Researcher: The target is a DUF2764 family protein from Treponema, with this sequence: MAYYYLVSQLPNISPSEGKSALPMNTEQFREVASRFISEEEKAVLEGLSLVPPMELTSTGSAFLDVWYEKERNLRCALAQIRAQKLKKDSVPLPPGCTADIISAARTAVGMDSPLSAEQFLYEYRLRLLDDLRPLDAFSIDAVYAYGLRLMLIERMRKFEVENGKTSYHKIYDTILDGDK

The starting minibinder is: MSKEELIEFLIDIIYDIAKDPEKAGKALKKAIEENGLDKKEALKKLKKMEKKYFMEPETVKYMKKALKE

This is the structural model for those sequences.
Amino acid sequence: MAYYYLVSQLPNISPSEGKSALPMNTEQFREVASRFISEEEKAVLEGLSLVPPMELTSTGSAFLDVWYEKERNLRCALAQIRAQKLKKDSVPLPPGCTADIISAARTAVGMDSPLSAEQFLYEYRLRLLDDLRPLDAFSIDAVYAYGLRLMLIERMRKFEVENGKTSYHKIYDTILDGDK
Amino acid sequence: MSKEELIEFLIDIIYDIAKDPEKAGKALKKAIEENGLDKKEALKKLKKMEKKYFMEPETVKYMKKALKE
């Protein structure tokens, strides 16, 4: 089903380095989209998250199922590399954990700066969304992709704001130091 | 940002950037304390997130342990 009118209501968003307010936040996006979609699609939209759901069941969207699978695999790779640093046994990687996901996880864990690690993962996830971009720009999957992109940008802006606070530097010291 | 939203955000960020599960736990405890947040409420939120979302069990184990100290 074409969602031409809904997509036309969604302002362009840029992951620009500027600190200007987003033209739309996640709450506004959910409200606008909910006016134009089915009850089944509303349930999927309401569950839309940067953190994959616990359940492995299909969302009904091939796009979202691939996105959540990739994110689960990234989190599994991060966990394995972290376990290796503790010299502990780790859970085997899932079959879908491709070389690019493993490389991204290794790069992020290996960075000396928590800020750089989060920036790298943010950029990786944005590229993943761009790579998975639905062919039909007026599909429900394009609406879901817009929502995920908005959530990523919003999270990074919140991180940048919090990063300027002194208390977050103490958190970084704990992460970097590792002793004690 | 509300206290509950800040707790969720801190859990998300630390989970994303931690070097290992033990450091994730230590960093989360530090973050909760430095922001004047309630460790009991943070533990409650973490348990809710664990039921709703896929979260790596070893990392969550260390986060829970740290919040109980």

Modeller: All structures and outcomes here come from computed predictions, not from measured affinities.

Researcher: The first candidate makes Lys23Ser and Lys26Tyr in the binder's second helix. Lys23 rests against target Gly178, while Lys26 only grazes target Thr174 and Asp179. What happens?

Modeller: Predicted binding is essentially unchanged, so the starting design remains the reference, the best so far on which each candidate is built. The serine just brushes Gly178, and the tyrosine Thr174. Both positions seem peripheral.

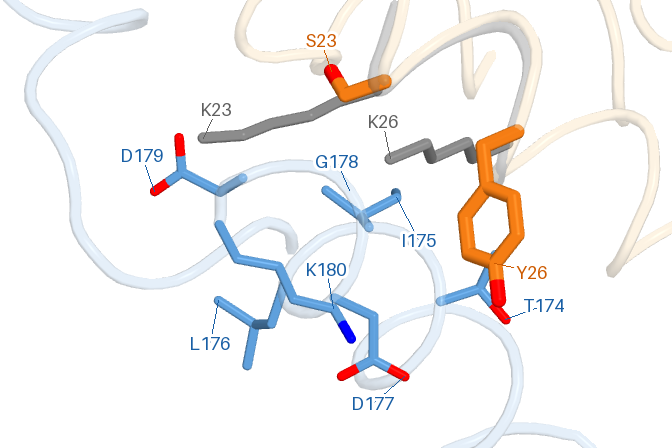
Lys23Ser and Lys26Tyr near target Thr174, Gly178 and Asp179, with old side chains gray, new ones orange and target residues blue. Each close-up shows one of several predicted models, with close polar atoms joined by dashes; the text follows the consensus of the predictions, so the two can differ.

Researcher: What about Ile13Lys with Lys19Tyr? Binder Ile13, in the first helix, lies against target Glu118 and Phe159. Lys19, in the following loop, touches target Ile175 and hydrogen-bonds to the backbone of target Val109 and Met111.

Modeller: This candidate is predicted to bind more weakly. The new lysine forms a salt bridge with target Glu118 and a hydrogen bond to target Tyr168, but leaves Phe159. The tyrosine meets target Arg82 and Val109 without the backbone bonds. A salt bridge may not repay the loss of a hydrophobic contact, though either substitution could be responsible.

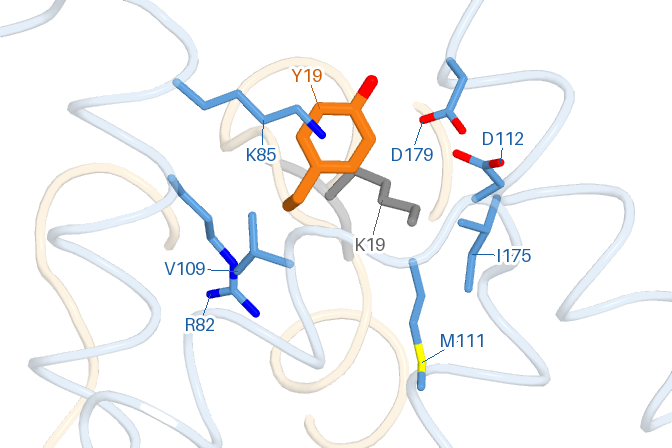
Lys19Tyr with target Arg82, Val109, Met111 and Ile175.

Researcher: Next come Lys52Tyr and Glu56Leu. Binder Lys52, in the third helix, shares a backbone hydrogen bond with target Met54, and Glu56, in the loop beyond, touches target Ala79.

Modeller: Predicted binding is reduced. Both contacts survive, so they do not explain the decline. Elsewhere, binder Tyr15 and Pro21 lose interactions with target Arg82, which may contribute.

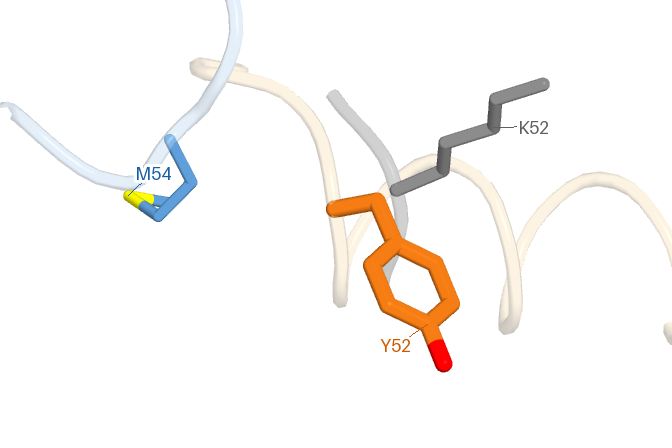
Lys52Tyr beside target Met54.

Researcher: How do Leu6Lys, Lys19Phe and Phe54Glu fare together? Binder Leu6, in the first helix, has no steady target contact, and Lys19 has its bonds to the target backbone. Binder loop residue Phe54 nestles against target Pro52, Arg72 and Cys76, and bonds backbone to backbone with that proline.

Modeller: The modelled interface deteriorates, and the binder cannot be placed reliably enough to describe new contacts. Replacing a well-seated aromatic ring with a carboxylate is a plausible cause, but the other substitutions may share the blame.

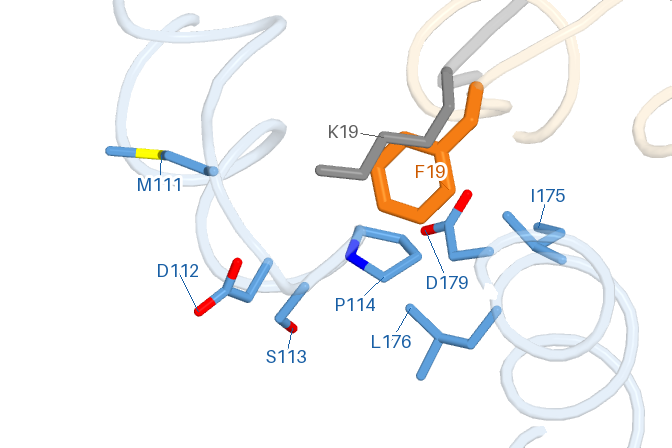
Lys19Phe with target Met111, Pro114 and Ile175.

Researcher: And Lys19Leu alone, replacing the lysine that reaches target Val109, Met111 and Ile175?

Modeller: It is predicted to bind more weakly. Leucine's side chain cannot form those hydrogen bonds and only skims target Arg82. Binder Tyr15 also loses its backbone bond to that arginine, and binder Pro21 leaves target Arg82 and Leu86. The cost could lie in the missing lysine contacts or in how leucine unsettles the loop.

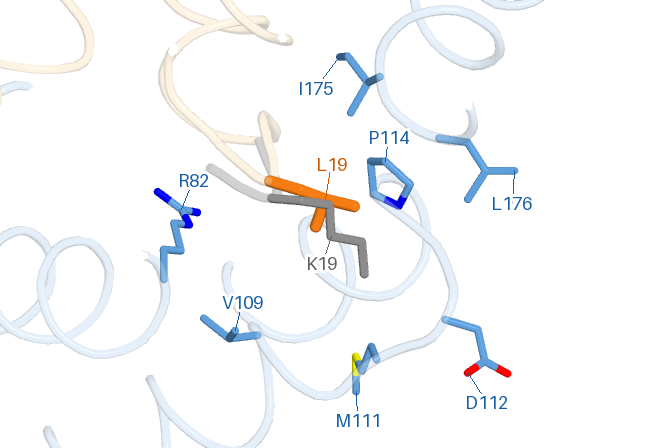
Lys19Leu with target Arg82, Val109 and Met111.

Researcher: Take Asn35Glu with Met55Ile. Binder Asn35, in the second helix, lightly touches target Ser167, while binder loop residue Met55 has no consistent partner on the target.

Modeller: Predicted binding is improved, and this becomes the reference. The isoleucine makes no steady contact either, and the glutamate sits near target Glu162, a like charge, so neither offers an obvious explanation. Elsewhere, binder Phe9 gains contact with target Arg155, binder Asp16 with target Glu118, and binder Tyr15 bonds to the backbone of target Arg75. The pair may help indirectly by reseating the first helix.

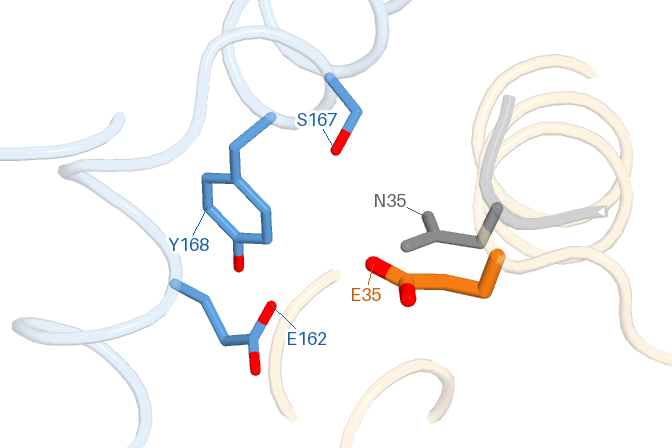
Asn35Glu with target Glu162, Ser167 and Tyr168.

Researcher: What do Asp16Pro and Glu50Ser do? Binder Asp16, in the first helix, forms salt bridges with target Arg125 and Arg155, touches target Glu118 and Leu121, and bonds through its backbone to target Arg82. Binder Glu50, in the third helix, grazes target Met54.

Modeller: The modelled interface deteriorates sharply. The serine still grazes Met54, but the proline loses the salt bridges and scarcely reaches target Leu78 and Arg82. It is the likelier culprit, since it removes a charge suited to these arginines and can distort a helix.

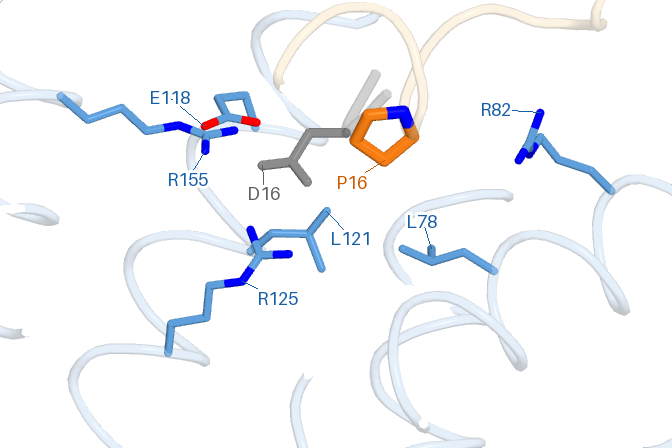
Asp16Pro with target Arg82, Glu118, Arg125 and Arg155.

Researcher: What about its neighbour, Tyr15Asp? The binder's tyrosine lies against target Arg75 and bonds to that residue's backbone, while its own backbone bonds to target Arg82.

Modeller: This candidate is predicted to bind more tightly and becomes the reference. The aspartate keeps the bond to Arg82 and forms a salt bridge with Arg75. A small acidic side chain probably suits this arginine-rich surface better than the ring does.

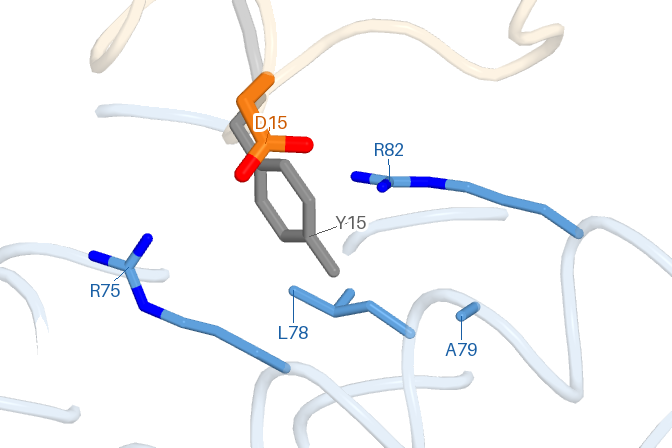
Tyr15Asp with target Arg75, Leu78 and Arg82.

Researcher: Glu56Arg reverses the charge of the binder loop residue touching target Ala79. Does that matter?

Modeller: Predicted binding stays about the same, and the reference is retained. The arginine keeps the Ala79 contact but lies near the positive charge of target Arg82. Binder Asp15 loses its salt bridge, while binder Ala18 gains contact with target Ile175, so gains and losses may cancel.

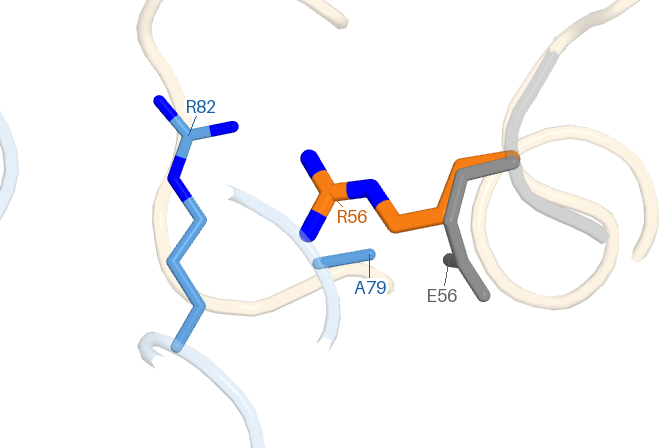
Glu56Arg with target Ala79 and Arg82.

Researcher: And Lys23Val? In this reference, binder Lys23 touches target Ile175 and Gly178 and hydrogen-bonds to the backbone of target Leu176.

Modeller: The modelled interface holds level, so valine is not adopted. It preserves the contacts with Ile175 and Gly178 without the hydrogen bond, suggesting that this bond adds little.

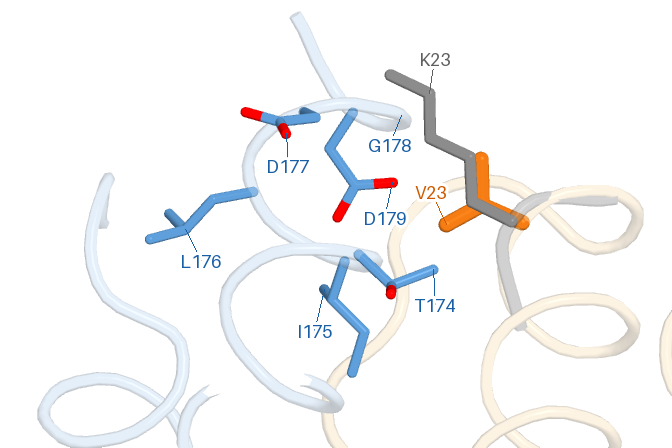
Lys23Val with target Ile175, Leu176 and Gly178.

Researcher: Now Phe9His, Asp12Glu and Lys23Thr. In the binder's first helix, Phe9 sits among target Arg155, Lys158, Phe159 and Glu162, and Asp12 forms salt bridges with target Arg75 and Arg155. Lys23 has the contacts just described.

Modeller: Predicted binding is reduced. The histidine trades that packing for a hydrogen bond to target Tyr168. The glutamate keeps the Arg155 bridge and touches target Val51 but loses Arg75, while the threonine retains target Ile175. Binder Asp16 also loses its bridge to Arg155. Since position 23 tolerates other changes, the first-helix substitutions are the likelier cause.

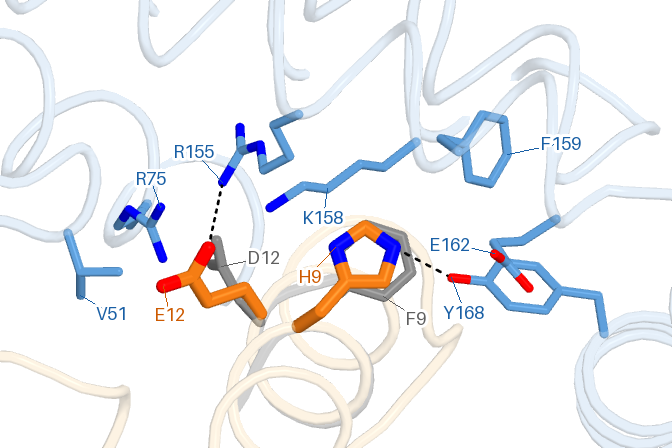
Phe9His and Asp12Glu with target Arg75, Arg155, Phe159 and Tyr168.

Researcher: What about Phe9Lys with Phe54Gly? These replace the binder's rings beside target Phe159 and beside target Pro52, Arg72 and Cys76, respectively.

Modeller: The candidate is predicted to bind far more weakly, and no dependable bound arrangement emerges. Lysine brings charge to a site that held a hydrophobic ring, and glycine leaves no side chain to pack. The rings probably act as anchors, although their contributions cannot be separated here.

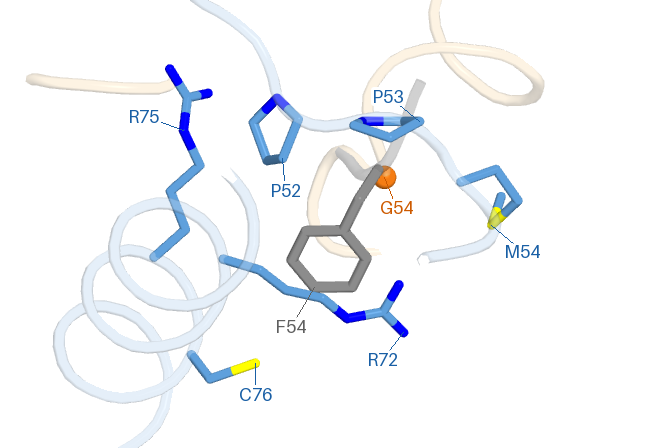
Phe54Gly laid onto the reference's pose, with target Pro52, Arg72 and Cys76.

Researcher: How does Lys19Ala fare? The binder's lysine still bonds to the backbone of target Val109 and Met111.

Modeller: Predicted binding is about unchanged, and the reference stays. The alanine rests against target Arg82, and binder Ala18 gains contact with target Ile175. The lysine's bonds therefore look dispensable. Leucine's earlier cost may reflect its bulk or shape, though that comparison has a different reference.

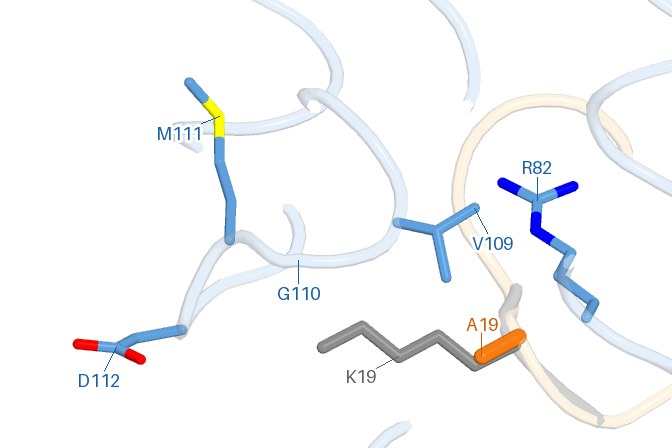
Lys19Ala with target Arg82, Val109 and Met111.

Researcher: Consider Phe9Ser, Lys23Ser and Glu35Asn. Binder Phe9 occupies the patch around target Phe159, and binder Lys23 contacts target Ile175, Leu176 and Gly178. Binder Glu35 now hydrogen-bonds to target Ser167, still near target Glu162.

Modeller: Predicted binding is greatly reduced. Binder Ser9 has no lasting target contact, whereas Ser23 bonds to the backbone of target Gly178 and Asn35 keeps the bond to target Ser167. Losing the ring is the most plausible cause, but reverting position 35 also undoes part of an earlier favorable pair.

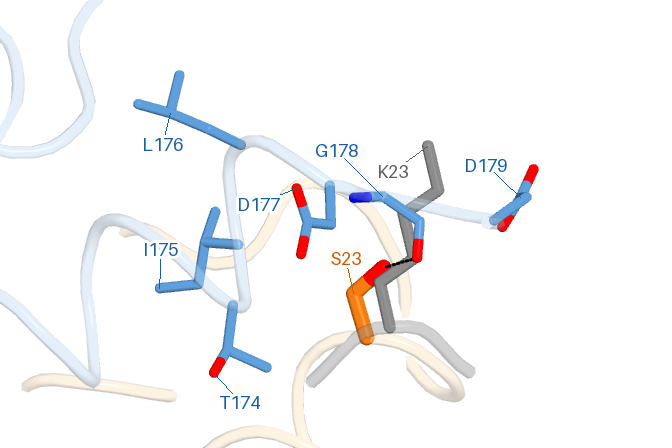
Lys23Ser with target Ile175, Leu176 and Gly178.

Researcher: Suppose Lys19Ala and Glu56Arg return together with Phe54Tyr. The binder's lysine bonds to target Val109 and Met111, its glutamate touches target Ala79, and its phenylalanine meets target Pro52, Arg72 and Cys76.

Modeller: The modelled interface improves, and all three enter the reference. The tyrosine keeps the backbone bond to Pro52 and lies against target Arg72, Arg75 and Cys76. The alanine touches target Arg82, and the new arginine touches Ala79. Binder Asp15 loses its salt bridge and backbone bond, so neither appears essential. Tyrosine may suit this site by retaining a ring while adding a polar group among arginines. The other substitutions are each neutral alone, but tyrosine is never isolated, so the gain belongs to the combination.

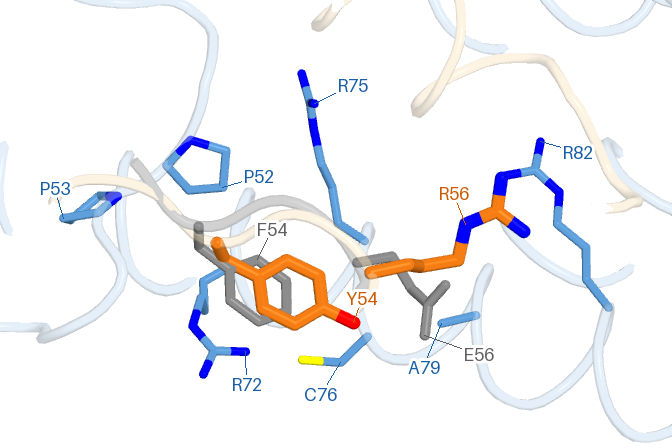
Phe54Tyr and Glu56Arg with target Pro52, Arg72, Arg75, Cys76 and Ala79.

Researcher: What does Ala31Glu do? This alanine, in the binder's second helix, contacts target Ile171.

Modeller: There is no appreciable change in predicted binding, so alanine stays. The glutamate keeps that contact and adds a salt bridge with target Lys170, while binder Ala27 loses contact with target Ile175. The bridge may only just repay that loss and the cost of shedding water.

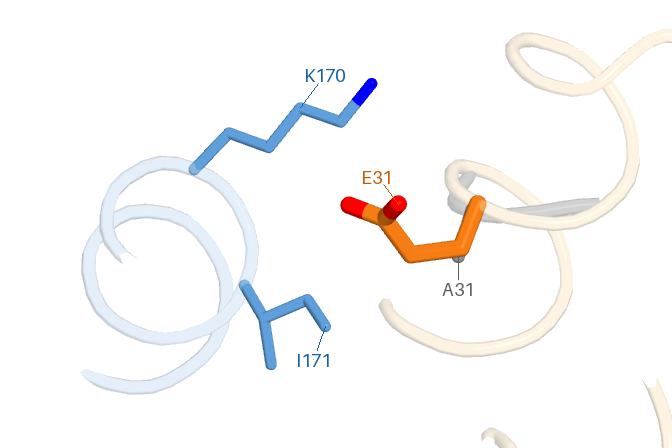
Ala31Glu with target Lys170 and Ile171.

Researcher: And Tyr53Ile? This binder loop tyrosine lies against target Ser49 and Val51.

Modeller: It is predicted to bind much more weakly. The isoleucine touches target Val51 and Pro52 but no longer Ser49, and binder Ile17 loses contact with target Phe159. A shorter, branched side chain probably cannot replace the broad ring and may shift the binder's seating. Here the large loss traces to a single substitution.

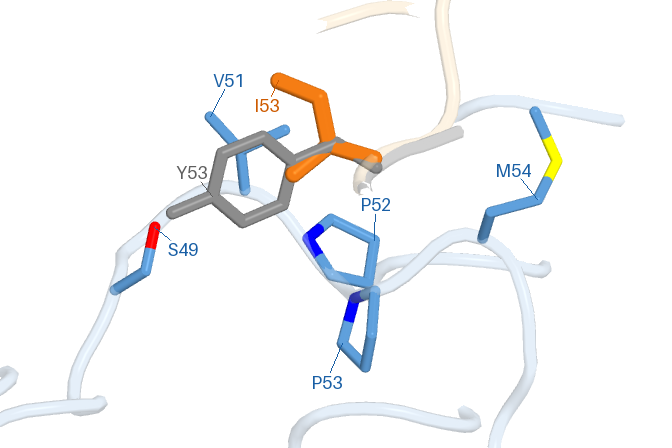
Tyr53Ile with target Ser49, Val51 and Pro52.

Researcher: Which design is best overall?

Modeller: It is the reference carrying Tyr15Asp, Lys19Ala, Asn35Glu, Phe54Tyr, Met55Ile and Glu56Arg. It is predicted to bind far more tightly than the start, with a confidently modelled interface. Its sequence is: MSKEELIEFLIDIIDDIAADPEKAGKALKKAIEEEGLDKKEALKKLKKMEKKYYIRPETVKYMKKALKE

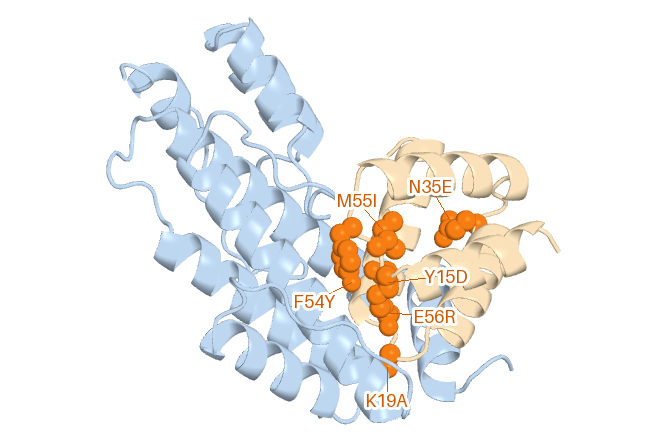
The whole final complex, with the target pale blue, the binder pale orange and side chains that differ from the start as orange spheres.

Researcher: What does this target want from a binder?

Modeller: The predictions favor a first helix combining acidic and hydrophobic side chains. Binder Asp12 and Asp16 pair with the cluster of target Arg75, Arg125 and Arg155, and aspartate is preferred to tyrosine at binder position 15. Binder Phe9, Ile13 and Ile17 cover the region around target Phe159, Tyr168 and Ile175. They also favor aromatic residues in the loop after the third helix: tyrosine at 53 against target Ser49 and Val51, and tyrosine or phenylalanine at 54 against target Arg72 and Cys76, supported by backbone hydrogen bonds.

Binder positions 23, 31 and 56 look more permissive, and 19 accepts lysine or alanine. The predictions argue against isoleucine at 53 and leucine at 19. From combined substitutions only, they also disfavor proline at 16, lysine at 13, polar replacements for Phe9 and removal of the ring at 54. An added salt bridge or hydrogen bond does not reliably improve predicted binding, especially when packing is lost in exchange.